How does a nanobody grip a surface where charged side chains sit right beside small nonpolar ones? The site considered here, on 2-iminobutanoate/2-iminopropanoate deaminase from Micrococcales, mixes glutamates and arginines with alanines and valines across helices and adjoining loops. Covering nonpolar groups is generally favorable, but taking water away from a charge has a cost that a binder must repay.

The target sequence: MTQQPSFGTYSSARVASGIVFTSGKVGLTDDGVRPEAFADEVRAAIADLERTLVEHGASLASLVQVQCILSDMANFDEFNAVYTECIPAPVPPRFTHGGALVQNFRFEIVGIAEVESA

The starting nanobody: EVQLVESGGGVVQPGGSLRLSCAASGFTFSDYGTSWYRQAAGIERELIASIAADDYAFYVDSVKGRFTISRDNSENTMYLQMNSLRAEDTGLYYCARRGEVYTGKMYWGQGTLVTVSS

A model of the two together, with the target as the first chain:
Amino acid sequence: MTQQPSFGTYSSARVASGIVFTSGKVGLTDDGVRPEAFADEVRAAIADLERTLVEHGASLASLVQVQCILSDMANFDEFNAVYTECIPAPVPPRFTHGGALVQNFRFEIVGIAEVESA
Amino acid sequence: EVQLVESGGGVVQPGGSLRLSCAASGFTFSDYGTSWYRQAAGIERELIASIAADDYAFYVDSVKGRFTISRDNSENTMYLQMNSLRAEDTGLYYCARRGEVYTGKMYWGQGTLVTVSS
Repeated sequence: MTQQPSFGTYSSARVASGIVFTSGKVGLTDDGVRPEAFADEVRAAIADLERTLVEHGASLASLVQVQCILSDMANFDEFNAVYTECIPAPVPPRFTHGGALVQNFRFEIVGIAEVESA
Repeated sequence: EVQLVESGGGVVQPGGSLRLSCAASGFTFSDYGTSWYRQAAGIERELIASIAADDYAFYVDSVKGRFTISRDNSENTMYLQMNSLRAEDTGLYYCARRGEVYTGKMYWGQGTLVTVSS
């Protein structure tokens, strides 16, 4: 899975006091383009979130908060179907809102997670 | 080992009903979100419904109001009740659980064929 670009103005994630805070993750294919299907875009964004968390000693299972942004709220049901498949129990607190996203992305996700003890 | 086994497919007339079952072993449904996919000939599998660890269900527009996902955690079995079936519902139906999202890992059953024809 291709890591999403940063512009040097922000980190992909930062750890403070055993907590990982991620930047916004958008969905790109391995070739660096937005997937045609919305569900694949959501999966790709969550995959990048997961990879980022694992790199910092956390996981999707250790999420303590999630923020989700949809560019079109008509996608809410499909987004939830994909999210439910991907995010394990215990599910974190989440809020979801509508908002314009750069470069016509349809989905963005931000996570806060605990670093897992060894 | 995670295993999923679908059953209940068959031939049905338009407007009819079928109930699919997915028996799981190697994991407990109450710990995961799980889903149903379908695959028509010549196209990729598509997500149609998901059920969260707390039994809340989500559906894509094409099946909403006609299909109901449910599960019996004491039997470790997930169901898909399909009503008002249409010719375009014809295909292989898979139950699924996601593994690591960033690797694309999915646990699939073998599929059960649903044919809607008069």

What follows is a ranked series of variants. Each step mutates the parent sequence, meaning the best design so far, and is compared with it. All structures and outcomes come from computer prediction, and none has been checked by experiment. Numbering runs sequentially along each chain and follows no antibody scheme.

In the starting model, the nanobody's Ser35, Tyr37 and Arg98 gather around target Glu85. Its Leu47, Ser50 and Phe58 lie against target Ala81, while its Val101 and Tyr102 rest on the helix carrying target Ala47 and Glu50.

Problem: What does E100G, which removes an acidic side chain from the CDR3 loop, do to the complex?

Solution: E100G is predicted to bind worse and is dropped. Position 100 only grazes target Glu50 with either residue, but the neighboring binder Val101 stops packing against that glutamate. Glycine may loosen the loop that holds the valine in place.

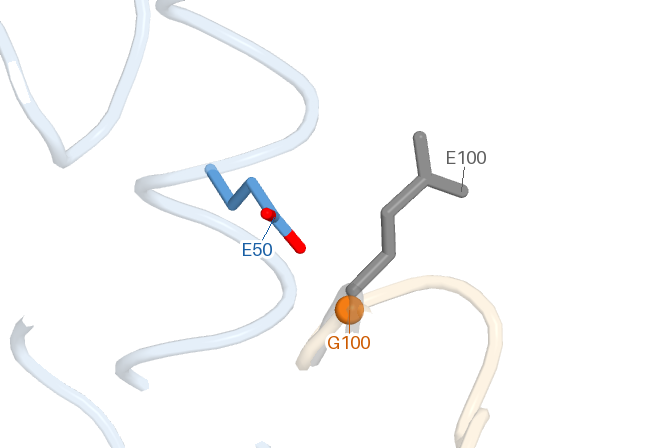
E100G beside target Glu50, with the old side chain in gray, the new one in orange and target residues in blue. Dashes in these pictures mark polar contacts in a single prediction; the discussion ignores those that don't recur across predictions.

Problem: How does the design respond to A53P in CDR2?

Solution: With A53P it is predicted to bind better, and this variant becomes the parent sequence. The binder's Ala53 hardly reaches target Ala89, whereas Pro53 rests against both Ala89 and Val91. The compact, nonpolar ring appears to suit this hydrophobic target loop.

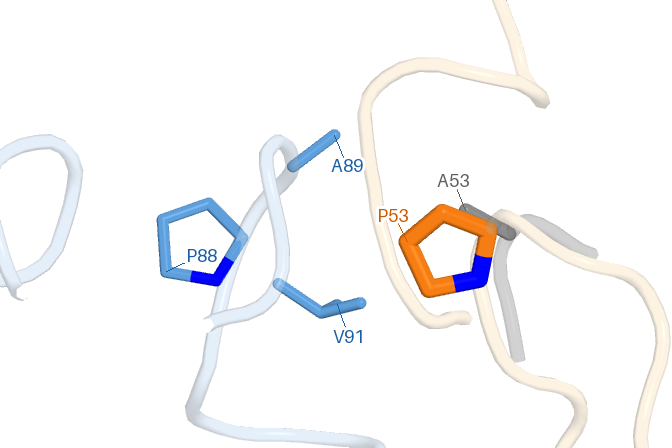
A53P with target Pro88, Ala89 and Val91.

Problem: What follows when S50R puts a long, positive side chain in CDR2?

Solution: S50R is predicted to bind worse, so serine stays. Arg50 keeps the serine's hydrogen bond to the backbone of target Ala81 and adds a salt bridge to target Glu85. However, binder Ser35 and Tyr37 lose their hydrogen bonds to that glutamate, and Tyr37 also lets go of target Arg43. The new charge pair seems to displace a more valuable network.

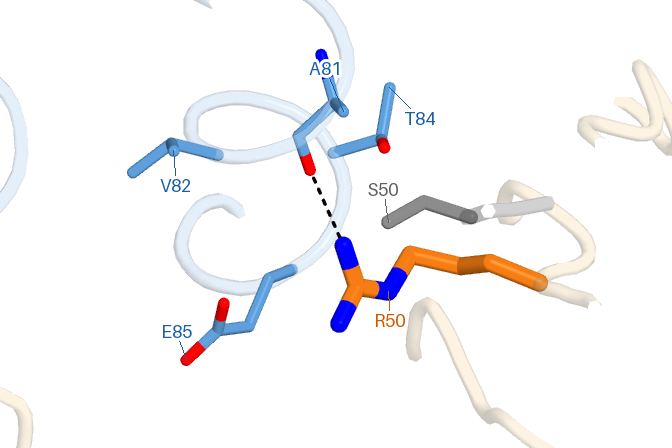
S50R with target Ala81, Val82, Thr84 and Glu85.

Problem: How does CDR3 take the double mutation E100R+Y102P?

Solution: The pair is predicted to bind far worse and is set aside. In the parent sequence, Glu100 is marginal, but Tyr102 lies against target Ala47, Glu50 and Arg51 and hydrogen-bonds to Glu50 through its backbone. The variant cannot be placed reliably on the target, and this step alone cannot divide the blame.

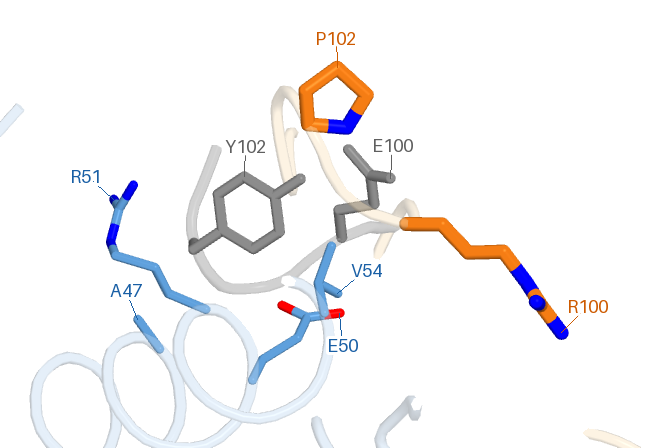
E100R+Y102P laid onto the earlier design's pose, with target Ala47, Glu50, Arg51 and Val54.

Problem: What is the effect of R98G, which takes a positive charge out of CDR3?

Solution: Predicted binding is far worse with R98G, and arginine is retained. Binder Arg98 sits near the like charge of target Arg43, but it also forms a salt bridge with target Glu85 and presses against Glu85 and Cys86. With glycine, no dependable binding geometry emerges. The arginine's contacts probably outweigh any repulsion, though added loop flexibility could also contribute.

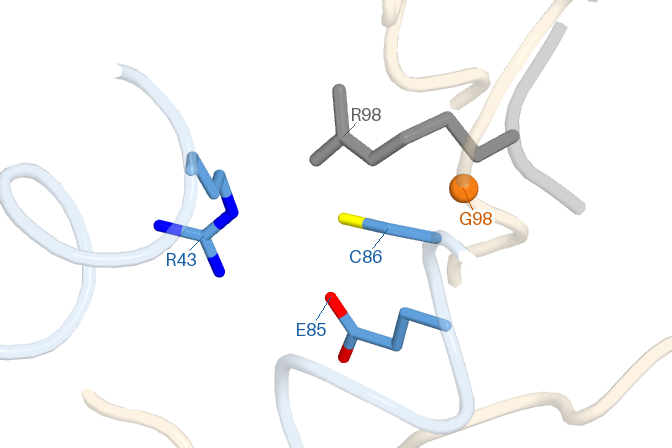
R98G with target Arg43, Glu85 and Cys86.

Problem: What happens when G33D+Y102R adds charges to CDR1 and CDR3?

Solution: This variant is predicted to bind far worse and is discarded. Its position on the target is too uncertain to read contacts from. Binder Gly33 lies just within reach of target Thr84, Glu85 and Ile87, where aspartate might be crowded or repelled, and Y102R removes an aromatic ring from the interface. Either mutation, or both, could be responsible.

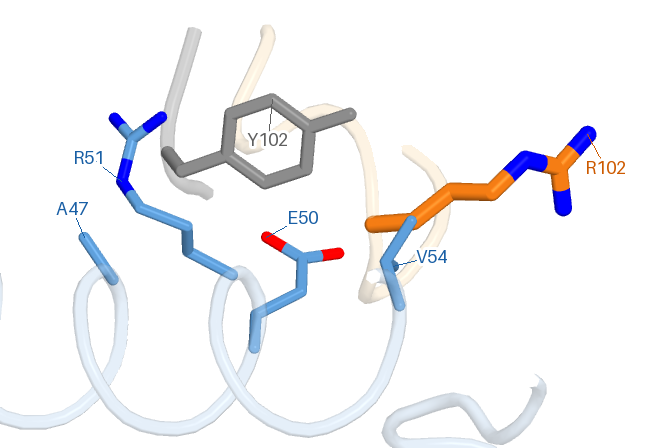
Y102R laid onto the earlier design's pose, with target Ala47, Glu50, Arg51 and Val54.

Problem: How does D31L, an exchange of acid for hydrocarbon in CDR1, fare?

Solution: D31L is predicted to bind worse and is not kept. Both residues make a backbone-to-backbone hydrogen bond with target Ala89, and leucine adds packing there. Meanwhile, binder Pro53 loses touch with target Val91, and binder Ser35 loses its hydrogen bond to target Glu85. The local gain may come at the price of a poorer fit nearby.

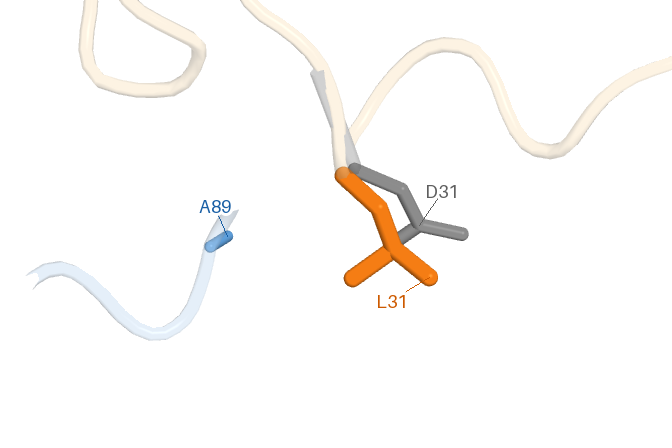
D31L with target Ala89.

Problem: What difference does one more carbon make in V101I?

Solution: The isoleucine variant is predicted to bind far worse, so valine remains. In CDR3, Val101 nestles among target Ile46, Ala47, Glu50 and Cys86. Ile101 keeps most of this, including the backbone hydrogen bond to Glu50, but touches target Leu60 in place of Ile46. A tight size limit is plausible, although the contacts alone do not explain so large a drop.

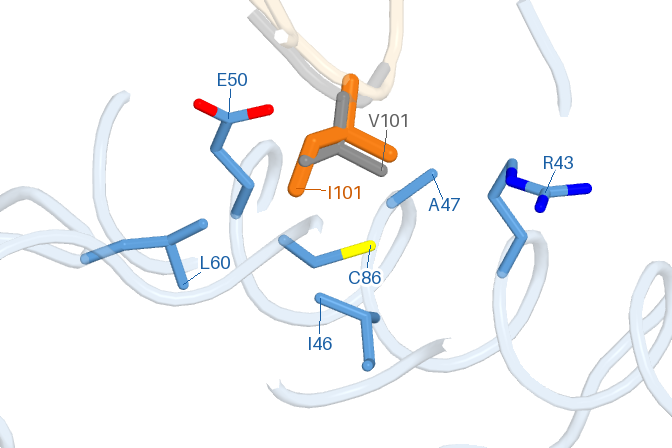
V101I with target Arg43, Ile46, Ala47, Glu50, Leu60 and Cys86.

Problem: What does Y102P do on its own?

Solution: Alone, Y102P is predicted to bind worse, and the parent sequence stands. Proline makes no lasting target contact, and it lacks the backbone NH needed to donate a hydrogen bond to target Glu50. Binder Arg98 also switches its salt bridge from target Glu85 to Glu50, suggesting a shifted CDR3. The loss is milder than with E100R+Y102P, so E100R probably adds harm in that pairing.

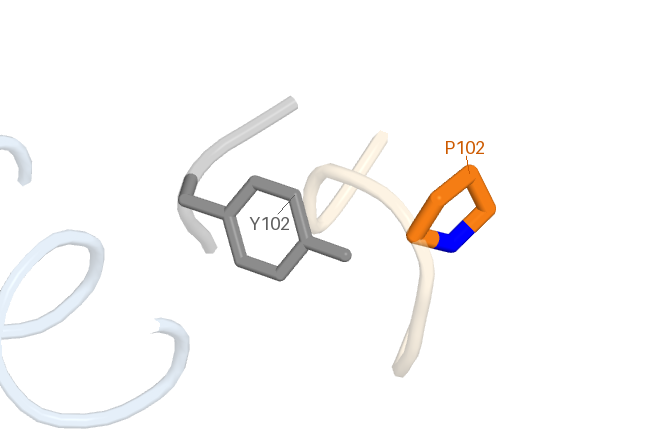
Y102P, with the old binder laid onto the new pose.

Problem: How does D31E, which lengthens the CDR1 acid, compare?

Solution: D31E is predicted to bind about as well as the parent sequence, which keeps its aspartate. The hydrogen bond to target Ala89 persists. It joins the two backbones, which may be why a similar side chain makes little difference.

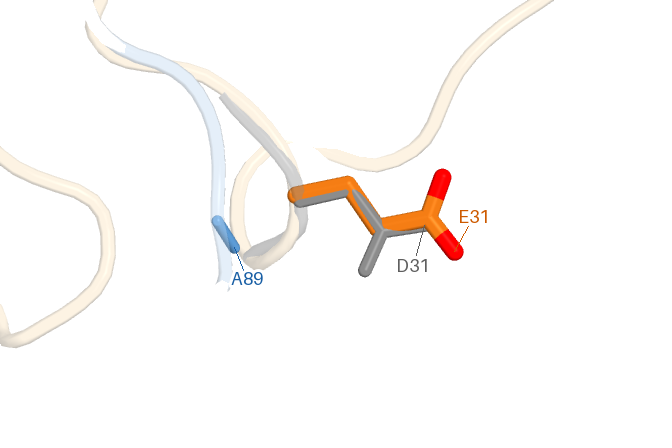
D31E with target Ala89.

Problem: What comes of making two nonpolar positions polar with F58N+M106E?

Solution: Together they are predicted to bind far worse, and neither is carried forward. In CDR2, Phe58 covers target Asn80, Ala81 and Thr84, while Asn58 offers less packing but hydrogen-bonds to Asn80 and Thr84. In CDR3, Met106 leans on target Glu85, whereas Glu106 finds no stable partner, and binder Arg98 loses its salt bridge. Repulsion between the glutamates and loss of the ring are both possible causes.

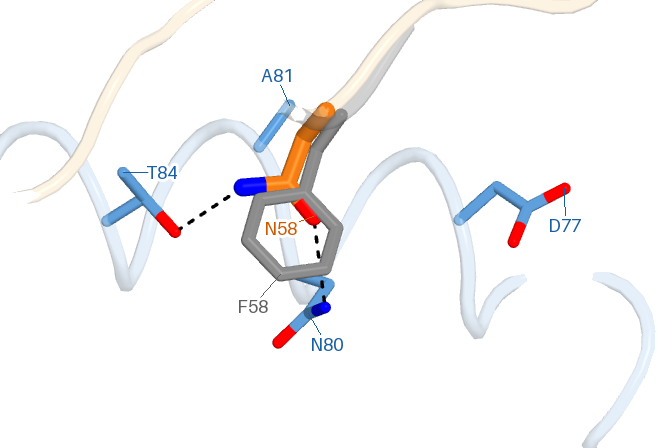
F58N with target Asp77, Asn80, Ala81 and Thr84.

Problem: And what if only the methionine changes, as M106H?

Solution: M106H is also predicted to bind far worse and is rejected. Histidine replaces methionine's packing against target Glu85 with a hydrogen bond. Binder Arg98 then gives up its salt bridge to Glu85 and bonds to the backbone of target Cys86. Both variants lacking Met106 lose this bridge, so methionine may help to support it.

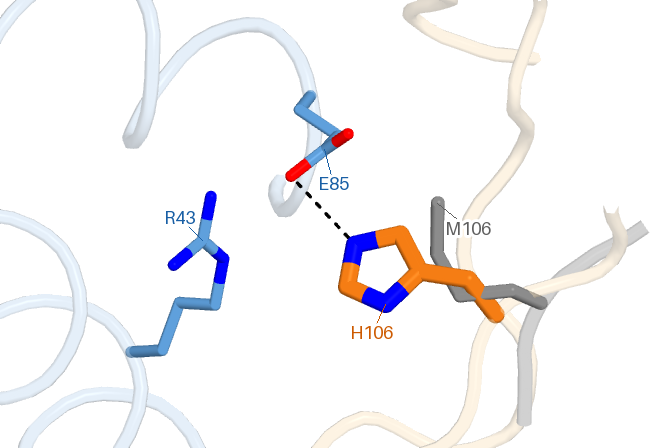
M106H with target Arg43 and Glu85.

Problem: What does removing a methyl group from CDR2 with A52G do?

Solution: A52G is predicted to bind better and joins A53P in the parent sequence. Position 52 only brushes target Thr84 before and after. The gains are nearby, where binder Pro53 now reaches target Pro88 and binder Asp31 settles against target Ala89. Glycine's small size or backbone freedom may let these loops sit closer.

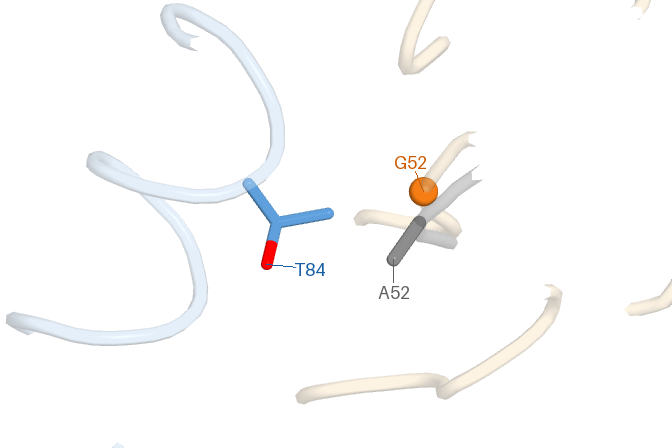
A52G with target Thr84.

Problem: How does an aromatic ring behave in CDR1 when S35F introduces it?

Solution: The S35F design is predicted to bind far worse and goes no further. Phenylalanine touches target Glu85 but cannot reproduce serine's hydrogen bond. Binder Tyr37 also loses its hold on target Arg43 and Glu85. The ring probably covers the carboxylate while depriving it of polar partners.

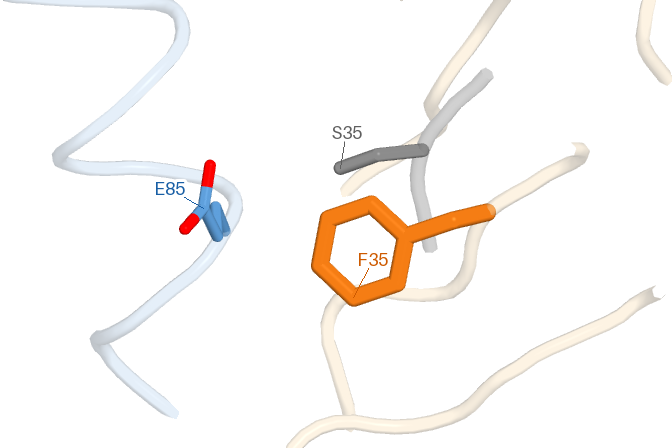
S35F with target Glu85.

Problem: What results from enlarging two CDR2 residues with S50M+P53Y?

Solution: This combination is predicted to bind worse, leaving the parent sequence unchanged. Tyr53 retains proline's contacts, reaches target Thr84 and hydrogen-bonds to the backbone of target Ile87. Met50 loses serine's bond to the backbone of target Ala81, and the hydrogen bonds from binder Ser35 and Tyr37 disappear. The resemblance to S50R points to crowding at position 50, but the mutations are not tested separately.

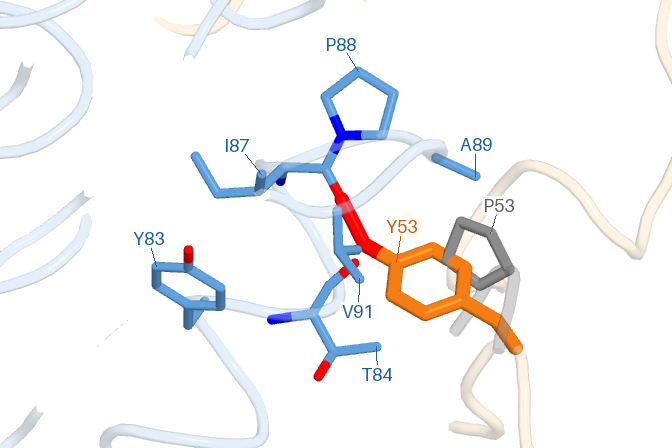
P53Y with target Tyr83, Thr84, Ile87, Pro88, Ala89 and Val91.

Problem: What happens when S35A removes only the serine's hydroxyl?

Solution: Binding is predicted to be far worse with S35A, so Ser35 stays. Alanine loses the hydrogen bond to target Glu85 and makes no consistent contact, while binder Asp31 and Tyr32 stop packing against target Ala89 and Pro88, respectively. Since both a smaller and a larger nonpolar residue do badly, the hydroxyl itself is likely what matters.

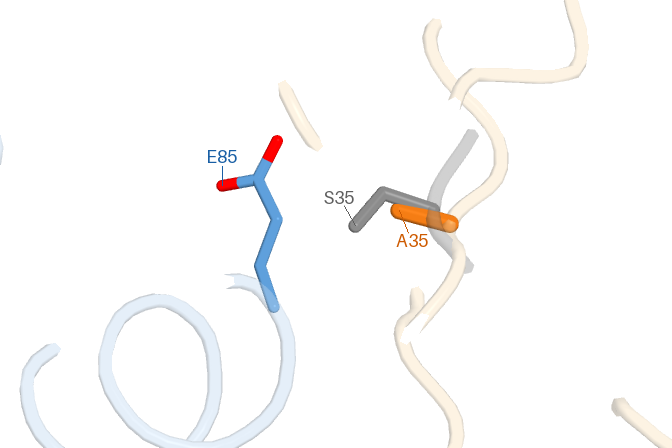
S35A with target Glu85.

Problem: Where does Y59H+E100K, pairing a CDR2 mutation with a CDR3 charge reversal, rank?

Solution: Y59H+E100K is predicted to bind better, and both mutations enter the parent sequence. Old and new residues alike are peripheral, with position 59 skimming target Asp77 and position 100 skimming target Glu50. Binder Arg98 gains packing against target Arg43. Lysine may suit the nearby acid, but the contacts offer little explanation and neither mutation can be credited alone.

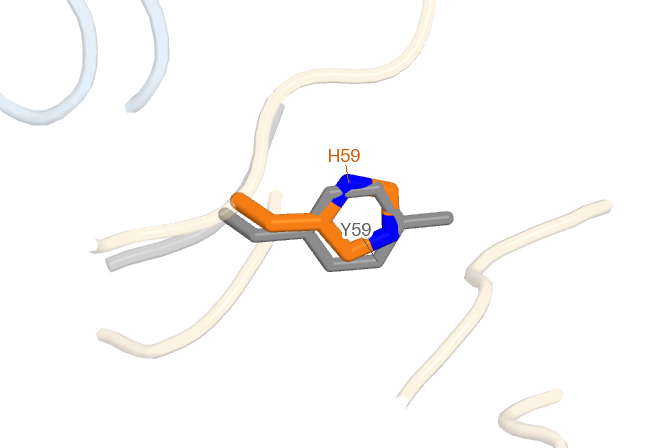
Y59H on the nanobody.

Problem: How does P53W, which puts the largest side chain into CDR2, turn out?

Solution: P53W is predicted to bind far worse, and proline is kept. Tryptophan still contacts target Ala89 and Val91 but no longer packs against Pro88. That modest change hardly accounts for the outcome, so the extra bulk or the loss of proline's backbone constraint may matter too.

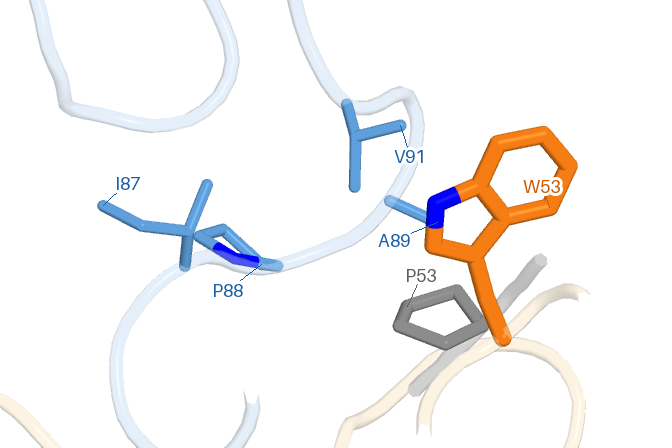
P53W with target Ile87, Pro88, Ala89 and Val91.

The best design overall carries A52G+A53P+Y59H+E100K. It is predicted to bind far better than the starting nanobody, and its interface is modelled with confidence.

Its sequence: EVQLVESGGGVVQPGGSLRLSCAASGFTFSDYGTSWYRQAAGIERELIASIGPDDYAFHVDSVKGRFTISRDNSENTMYLQMNSLRAEDTGLYYCARRGKVYTGKMYWGQGTLVTVSS

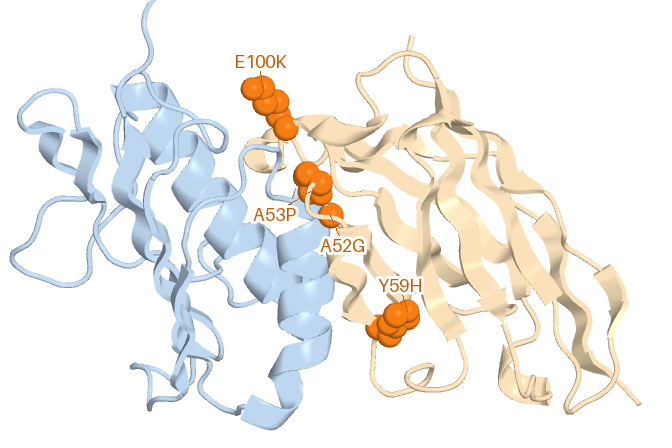
The whole final complex, with the target in pale blue, the binder in pale orange and the side chains that differ from the start as orange spheres.

For this target, the predictions favor a binder that surrounds target Glu85 with well-placed partners: hydroxyls from Ser35 and Tyr37, a salt bridge from Arg98 and nonpolar packing from Met106. A small serine at binder position 50 appears to leave room for that arrangement, with binder Leu47 and Phe58 covering the helix around target Ala81.

On the helix bearing target Glu50, they favor valine at binder position 101 and tyrosine at 102, each offering packing and a backbone hydrogen bond. Against the target loop of Pro88, Ala89 and Val91, they favor binder Gly52 followed by Pro53. Binder His59 and Lys100 are supported only as a pair.

The predictions argue against bulk at binder positions 50 and 101, tryptophan at 53, nonpolar replacements for Ser35, glycine at 98 or 100, and proline at 102. Above all, they discourage adding a contact at the expense of the polar network around target Glu85.